# Nanobody mutations at a strand-and-loop site on a Holdemanella DUF2500 protein

The target is a DUF2500 family protein from Holdemanella, and the sequence used may represent just one of its domains.

Target sequence: MLRYTRNKYRKESISAKLIEKKEGEYFAIPGKVPSPEAFYELIFMTEEGMKTFEVSVFEYNVVDVGMEGTLVFQGYQLLSFGDWIKEFSL

The binder is a 116-residue nanobody (VHH).

Starting sequence: EVQLVESGGGLVQAGGSLRLFCAASGFTLSGQVVAWLRQAPGKRREWVALITSDDRTDYADSVKDRFTISRDNAKNTVSLQMNSLKPEDTAIYFCARPGPKNNNLWGQGTQVTVSS

Predicted complex (target, then binder):
């Protein structure tokens, strides 16, 4: 589970290559009946080693393995990747 | 306790070959992304080779066609065959796999020294 701690993480920017996309399931129990929920992960290679982020299905579906670009992230959250995933603006 | 342990490093003449091994304990490497990275003195760590969960491979341009990464699920290892070694390949070589919250698991590294 990603723990979000306000003001502890700076935005970081690094060149990255998308090397793997993973999807799976975990069970959530809203009310009495368990239901599967999908998760989507992207794994990037960077000069600092591999970085893994859980992303939305929308983010997951706009990228392919082999794409290279600037990865912007904050703590455990992917904010943008190249021109394919853009950070929301206010 | 989960661990990765590198082995097979040593001193070799330019043009020679070495094979490095990355052994996992406490977990299986089958289906894992595994990478080799290296760090030369005074330089930043750089990735060298990777093998994906479905056994696709990729290489840094500087080692392409000289190095080959492969997986042996029976021995729970990944290896790096290094041919046509150059003095520029001198480095500590690490294997790694991704982990939760970007806590990659790293081995302690194995030294490769290529002499002229």
């Amino acid at each position: 589970m990603l723990r979000y701690t306000r003001n502890k993480y700076r935005k970081e920017s690094i060149s990255a290559k998308l090397i793997e996309k993973k999807e799976g399931e975990y069970f959530a129990i809203p009310g009495k009946v368990p239901s599967p929920e999908a998760f989507y992960e992207l794994i990037f290679m960077t000069e600092e080693g591999m970085k893994t982020f859980e992303v939305s299905v929308f983010e997951y579906n706009v990228v392919d393995v082999g794409m290279e670009g600037t990865l912007v992230f904050q703590g455990y959250q992917l904010l943008s990747f190249g021109d394919w995933i853009k950070e929301f603006s206010l | 306790e989960v661990q990765l342990v590198e082995s097979g490093g040593g001193l070799v003449q330019a043009g020679g070959s070495l094979r490095l091994f990355c052994a996992a304990s406490g977990f299986t490497l089958s289906g894992q992304v595994v990478a080799w990275l290296r760090q030369a003195p005074g330089k930043r760590r750089e990735w060298v080779a990777l093998i994906t969960s479905d056994d696709r491979t990729d290489y840094a341009d500087s080692v392409k066609d000289r190095f080959t990464i492969s997986r042996d699920n029976a021995k729970n290892t990944v290896s790096l065959q290094m041919n046509s070694l150059k003095p520029e390949d001198t480095a500590i070589y690490f294997c790694a796999r991704p982990g939760p919250k970007n806590n990659n698991l790293w081995g302690q590294g194995t030294q490769v020294t290529v002499s002229s």

The site on the target comprises strand residues Lys17, Ile19, Glu20, Ile43, Met45 and Met50 through Phe53, with loop residues Thr46 through Gly49, Val65, Gly75 and Tyr76. Numbering runs sequentially along each chain and follows no antibody scheme. All structures and binding effects described here come from computation, not experiment. Each round mutates the parent sequence, meaning the best binder so far, and is judged against it.

## 1. Gly99 and Asn102

The first round puts tyrosine in place of Gly99 and phenylalanine in place of Asn102, both in CDR3. Gly99 only grazes target Thr52, while Asn102 lies against target Lys51 and hydrogen-bonds to the Thr52 backbone. The variant scores far below the parent sequence and cannot be placed reliably. Phenylalanine cannot make that side-chain bond, and either ring may crowd the loop.

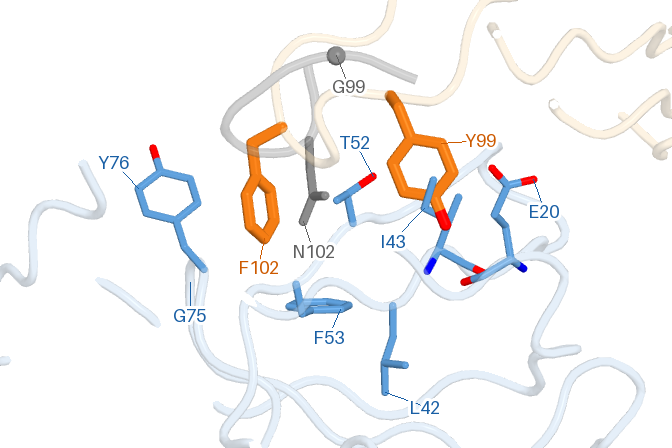
Tyr99 and Phe102 laid onto the parent's pose near target Thr52, Phe53 and Tyr76, with old side chains gray, new ones orange and target residues blue. Throughout, dashed lines are the polar contacts of just the one model drawn; the discussion ignores those that don't recur across predictions.

## 2. Arg56 and Pro98

Tyrosine goes in place of both Arg56 in CDR2 and Pro98 in CDR3. The arginine brushes target Ile19 and Val65, and the proline rests on target Ile43 and Met50. Predicted binding is much weaker, with no dependable binding geometry. A large ring may not fit where the compact proline sits, though the two mutations cannot be separated.

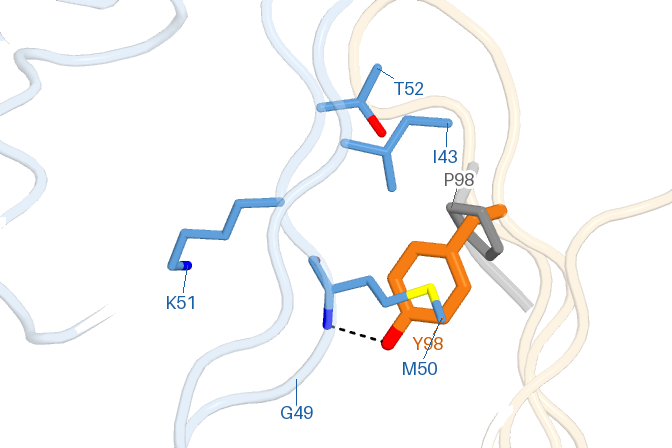
Tyrosine in place of Pro98, with target Ile43, Met50 and Thr52.

## 3. Ala35

CDR1 receives arginine in place of Ala35, whose methyl group touches target Met50. By the model, this variant is far less likely to bind, and its position is unresolved. A long, charged side chain probably suits this close, nonpolar contact poorly.

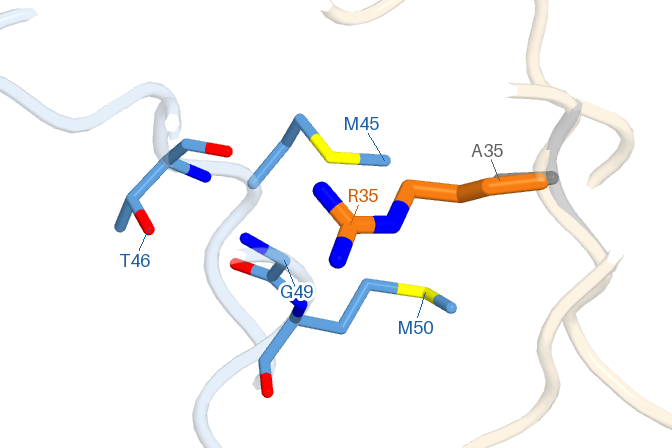
Arginine in place of Ala35, laid onto the parent's pose beside target Met45 and Met50.

## 4. Gly99

Threonine is tried in place of Gly99, which has just a glancing contact with target Thr52. The variant outperforms the parent sequence in silico and replaces it.

Thr99 has no consistent target contact of its own. Nearby, however, binder Asn102 gains contact with target Phe53 and a hydrogen bond to the Gly75 backbone, while binder Asn104 reaches target Gly49. A small, branched residue may restrain CDR3 in a useful shape without the bulk of tyrosine.

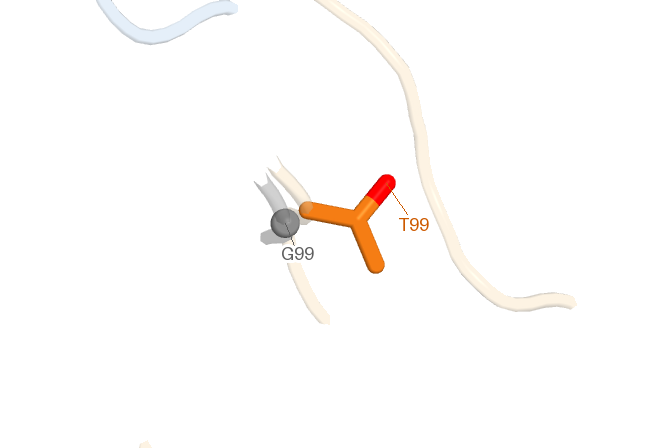
Threonine in place of Gly99, with no target residue near enough to draw.

## 5. Pro98

This round places tryptophan at Pro98, which now leans on target Met50. The result scores far below the parent sequence, and no trustworthy complex emerges. Together with round 2, this suggests that the position has little room for a broad, rigid ring.

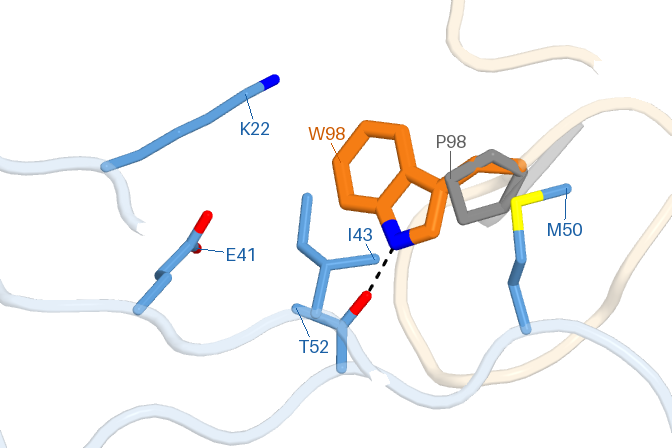
Tryptophan in place of Pro98, with target Ile43, Met50 and Thr52.

## 6. Ser53

The mutation is asparagine in place of Ser53, a CDR2 residue that hydrogen-bonds to target Glu20 through both backbone and side chain. Predicted binding is weaker.

Asn53 merely skims target Glu20 and Lys22, and a new salt bridge from binder Arg56 to Glu20 does not make up the difference. The short serine hydroxyl seems better positioned for this carboxylate than the longer amide.

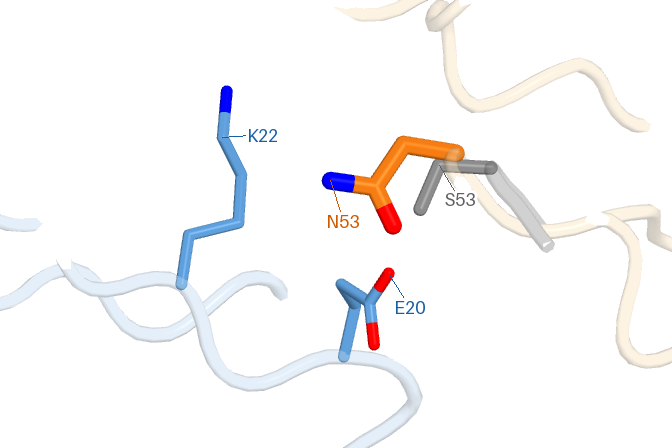
Asparagine in place of Ser53, with target Glu20 and Lys22.

## 7. Lys101

Phenylalanine stands in place of Lys101, a CDR3 residue lying against target Tyr76. The variant underperforms in silico. Phe101 still touches Tyr76, so the contacts do not explain the decline. Lysine may simply be better suited to the site's edge, offering a nonpolar stem and a water-friendly tip.

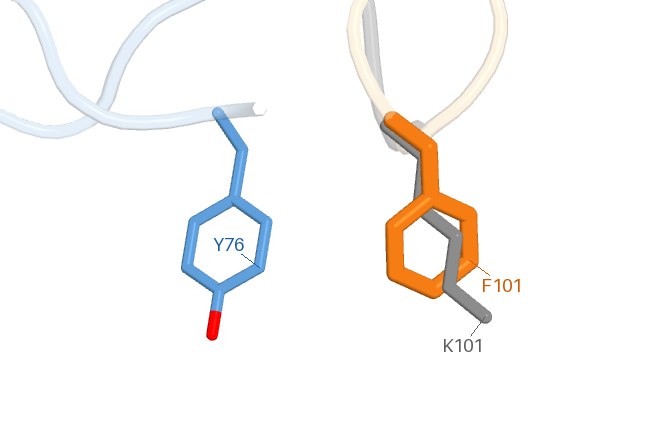
Phenylalanine in place of Lys101, with target Tyr76.

## 8. Asn104

Aspartate is introduced in place of Asn104, which contacts target Gly49 and Met50 from CDR3 and hydrogen-bonds to the Met50 backbone. The model finds this variant much less likely to bind and settles on no clear arrangement.

Aspartate has nearly the same shape, but lacks the amide's hydrogen-bond donor and brings negative charge near target Glu48. Either difference could account for the loss.

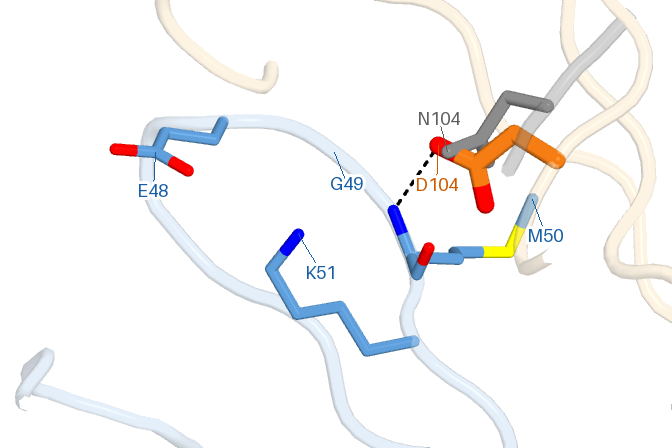
Aspartate in place of Asn104, with target Glu48, Gly49 and Met50.

## 9. Ala35

Tyrosine goes in place of Ala35, the CDR1 residue beside target Met50. The variant scores far below the parent sequence, with no reliable placement. Since charged and aromatic replacements fare alike, lack of space is the simplest inference.

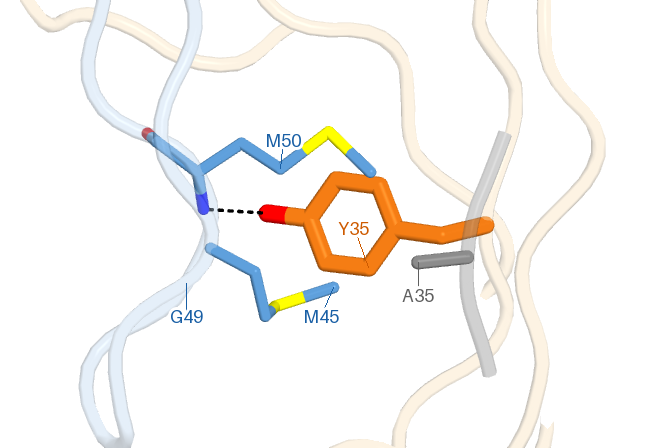
Tyrosine in place of Ala35, laid onto the parent's pose near target Met45, Gly49 and Met50.

## 10. Leu50

CDR2 takes phenylalanine in place of Leu50, which sits against target Ile19. Predicted binding is stronger, and this variant becomes the parent sequence.

Phe50 keeps the Ile19 contact and extends to target Met45. Binder Pro98 also regains target Ile43, although binder Asn104 loses its contact with target Gly49. The flat ring probably covers the nonpolar surface between Ile19 and Met45 more fully than leucine.

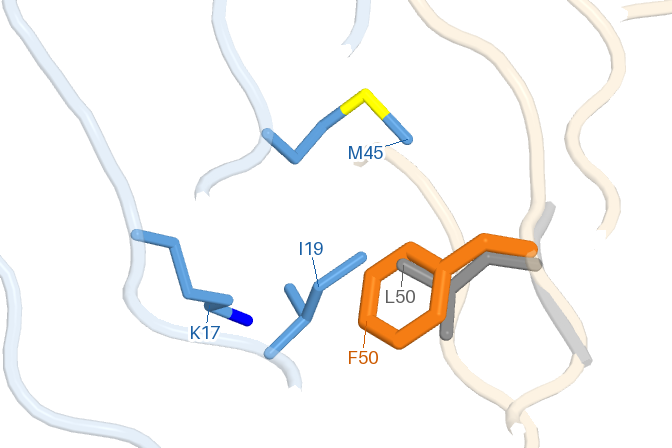
Phenylalanine in place of Leu50, with target Lys17, Ile19 and Met45.

## 11. Ser53 and Pro98

Arginine in place of Ser53 is combined with threonine in place of Pro98. The serine hydrogen-bonds to target Glu20, and the proline touches target Ile43 and Met50. The pair underperforms in silico by a wide margin.

Arg53 keeps the backbone hydrogen bond and forms a salt bridge with Glu20, but also presses against the like-charged target Lys22. Thr98 retains only Met50, which binder Val33 now touches too. Charge repulsion, the lost Ile43 contact or both may outweigh the salt bridge.

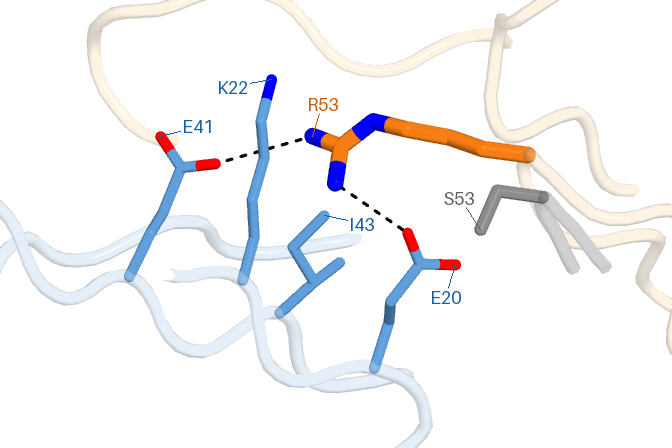
Arginine in place of Ser53, with target Glu20 and Lys22.

## 12. Arg56 and Lys101

Here leucine is used in place of Arg56 and phenylalanine in place of Lys101. In the current parent sequence, the arginine hydrogen-bonds to the backbone of target Ile19, and the lysine touches target Tyr76. The variant is less likely to bind, by the model.

Leu56 makes no lasting contact, Phe101 stays on Tyr76, and binder Asp54 is no longer close to the like-charged target Glu20. Because Phe101 alone was unfavorable in round 7, the cost of losing the arginine's bond is uncertain.

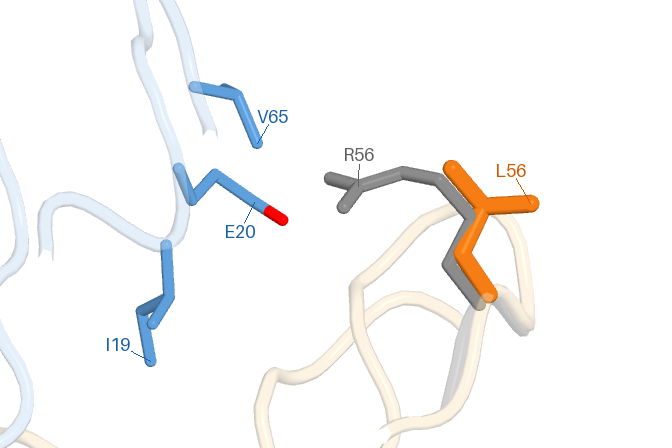
Leucine in place of Arg56, with target Ile19, Glu20 and Val65.

## 13. Pro98 and Asn102

CDR3 receives lysine in place of Pro98 and glutamine in place of Asn102. The proline contacts target Ile43 and Met50, while the asparagine touches target Lys51 and Phe53 and bonds to the Gly75 backbone. The variant scores above the parent sequence, and both mutations are carried forward.

Lys98 preserves both nonpolar contacts, presumably through its slender, flexible stem. Gln102 touches Phe53 and hydrogen-bonds to the backbone of target Thr52, with which binder Lys101 gains a backbone-to-backbone bond. Binder Val33 shifts from target Glu20 to Met50, binder Ala35 adds target Met45, and binder Ser53 loses its backbone bond to Glu20. Closer pairing of CDR3 with the Thr52 strand may explain the gain, but neither mutation can be credited alone.

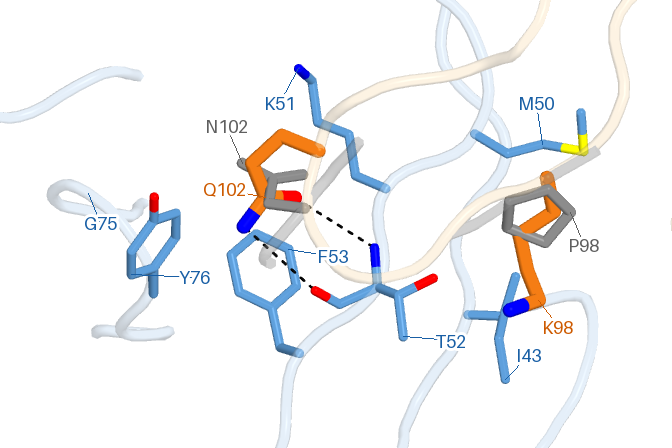
Lysine in place of Pro98 and glutamine in place of Asn102, with target Ile43, Met50, Thr52 and Phe53.

## 14. Lys98 and Lys101

The mutations are aspartate in place of Lys98 and arginine in place of Lys101. Lys98 rests on target Ile43 and Met50, and Lys101 touches target Tyr76 and pairs with the Thr52 backbone. Predicted binding is far weaker.

Asp98 keeps Met50 and hydrogen-bonds to Thr52 but loses Ile43. Arg101 trades both of the lysine's contacts for a salt bridge with target Glu54. Binder Ser53 recovers its backbone bond to target Glu20, yet binder Gln102 loses Thr52 and Phe53. The new polar contacts appear to be a poor exchange for CDR3's hold along the strand.

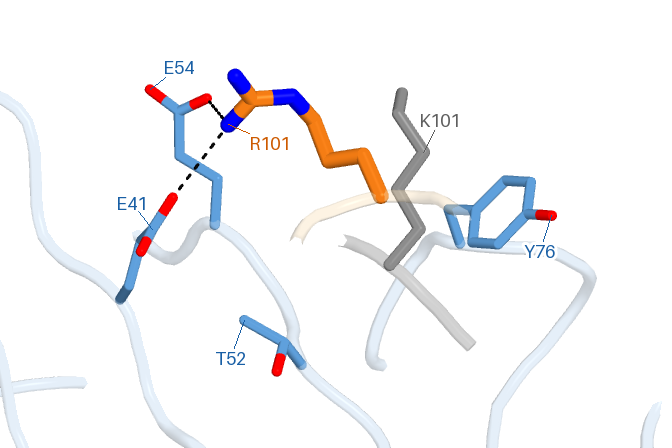
Arginine in place of Lys101, with target Thr52, Glu54 and Tyr76.

## 15. Lys101 and Gln102

Leucine in place of Lys101 accompanies asparagine in place of Gln102. Both old residues hydrogen-bond to the backbone of target Thr52, with the lysine also touching Tyr76 and the glutamine Phe53. The variant scores far below the parent sequence.

Leu101 keeps Tyr76 but loses the backbone pairing. Asn102 touches target Lys51 and Phe53 and bonds to the Thr52 and Gly75 backbones. The lost pairing may matter, but with position 102 so well engaged, the contacts scarcely explain so large a drop.

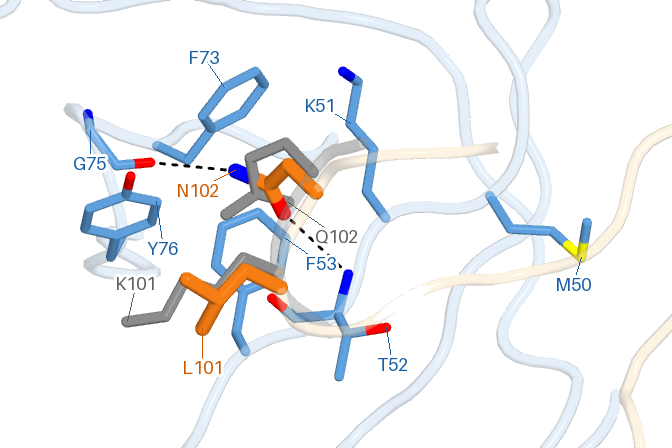
Leucine in place of Lys101 and asparagine in place of Gln102, with target Thr52, Phe53, Gly75 and Tyr76.

## 16. Asn104

Tyrosine is tested in place of Asn104, which again contacts target Gly49 as well as Met50 and bonds to the Met50 backbone. The variant greatly underperforms in silico and yields no credible complex. Like aspartate, tyrosine probably cannot reproduce the amide's bond, and its ring may also crowd the target backbone.

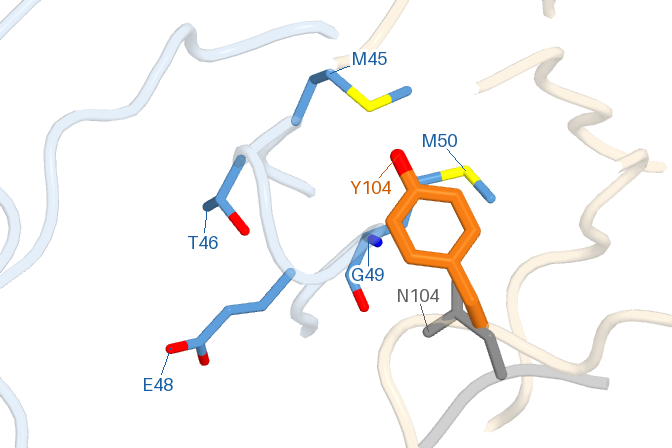
Tyrosine in place of Asn104, laid onto the parent's pose near target Glu48, Gly49 and Met50.

## 17. Phe50

CDR2 takes tryptophan in place of Phe50, which spans target Ile19 and Met45. By the model, binding is far less likely, and the nanobody's position is undetermined. The space that accepts leucine and favors phenylalanine seems too small for a double ring.

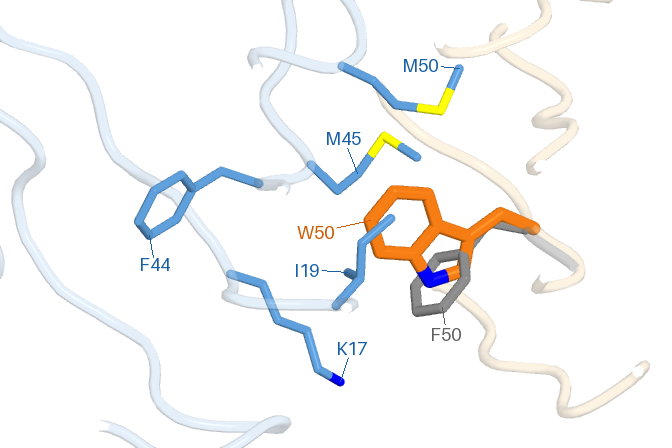
Tryptophan in place of Phe50, laid onto the parent's pose near target Ile19, Met45 and Met50.

## 18. Gln102 and Asn104

This round pairs asparagine in place of Gln102 with methionine in place of Asn104. The old residues bond to the backbones of target Thr52 and Met50, respectively, and touch Phe53, Gly49 and Met50 between them. Predicted binding is much weaker, and no pose can be trusted. Loss of the amide at 104 is a plausible cause, given rounds 8 and 16, although Asn102 may contribute.

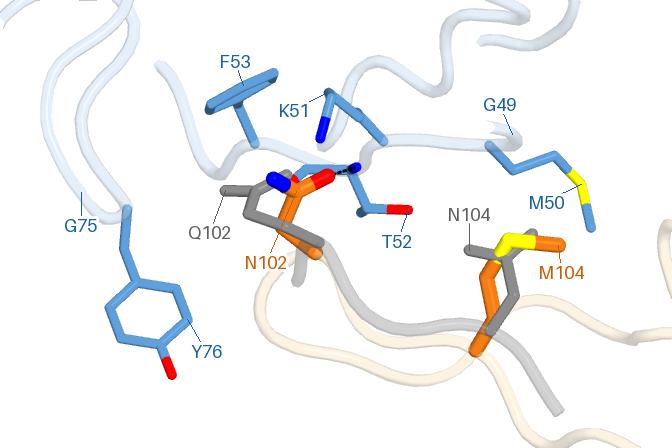
Asparagine in place of Gln102 and methionine in place of Asn104, with target Gly49, Met50, Thr52 and Phe53.

## What the predictions favor

The best design is the round 13 variant, which differs from the start by Phe50, Lys98, Thr99 and Gln102. It scores far above the starting nanobody, although its predicted interface is only moderately confident.

Final sequence: EVQLVESGGGLVQAGGSLRLFCAASGFTLSGQVVAWLRQAPGKRREWVAFITSDDRTDYADSVKDRFTISRDNAKNTVSLQMNSLKPEDTAIYFCARKTPKQNNLWGQGTQVTVSS

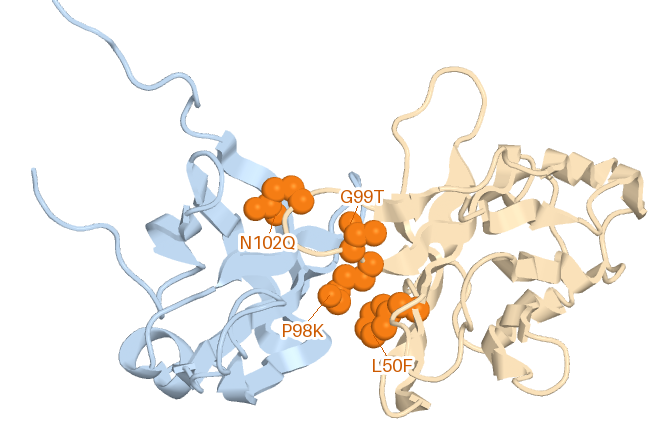
The final complex, with the target pale blue, the binder pale orange and the side chains that differ from the start as orange spheres.

The predictions favor closely fitted nonpolar cover over target Ile19, Ile43, Met45 and Met50. On the binder, that means a small residue at 35, phenylalanine at 50 and a slim side chain at 98 that reaches both Ile43 and Met50. Binder Val33 and framework Trp47 add to this cover, though neither was varied.

They also favor hydrogen bonds from CDR3 to the target backbone: Asn104 to Met50, and Gln102 and the backbone of Lys101 to Thr52. Threonine at binder position 99 seems to support this loop indirectly. In CDR2, serine at 53 suits target Glu20, alongside a bond from Arg56 to the target Ile19 backbone and an untested salt bridge from Asp58 to target Lys17.

The binder changes to avoid are bulky side chains at 35, large rings at 98, tryptophan at 50, phenylalanine at 101 and loss of the amide at 104. New salt bridges at the rim bring no net predicted gain in variants that also give up existing hydrogen bonds or nonpolar contacts.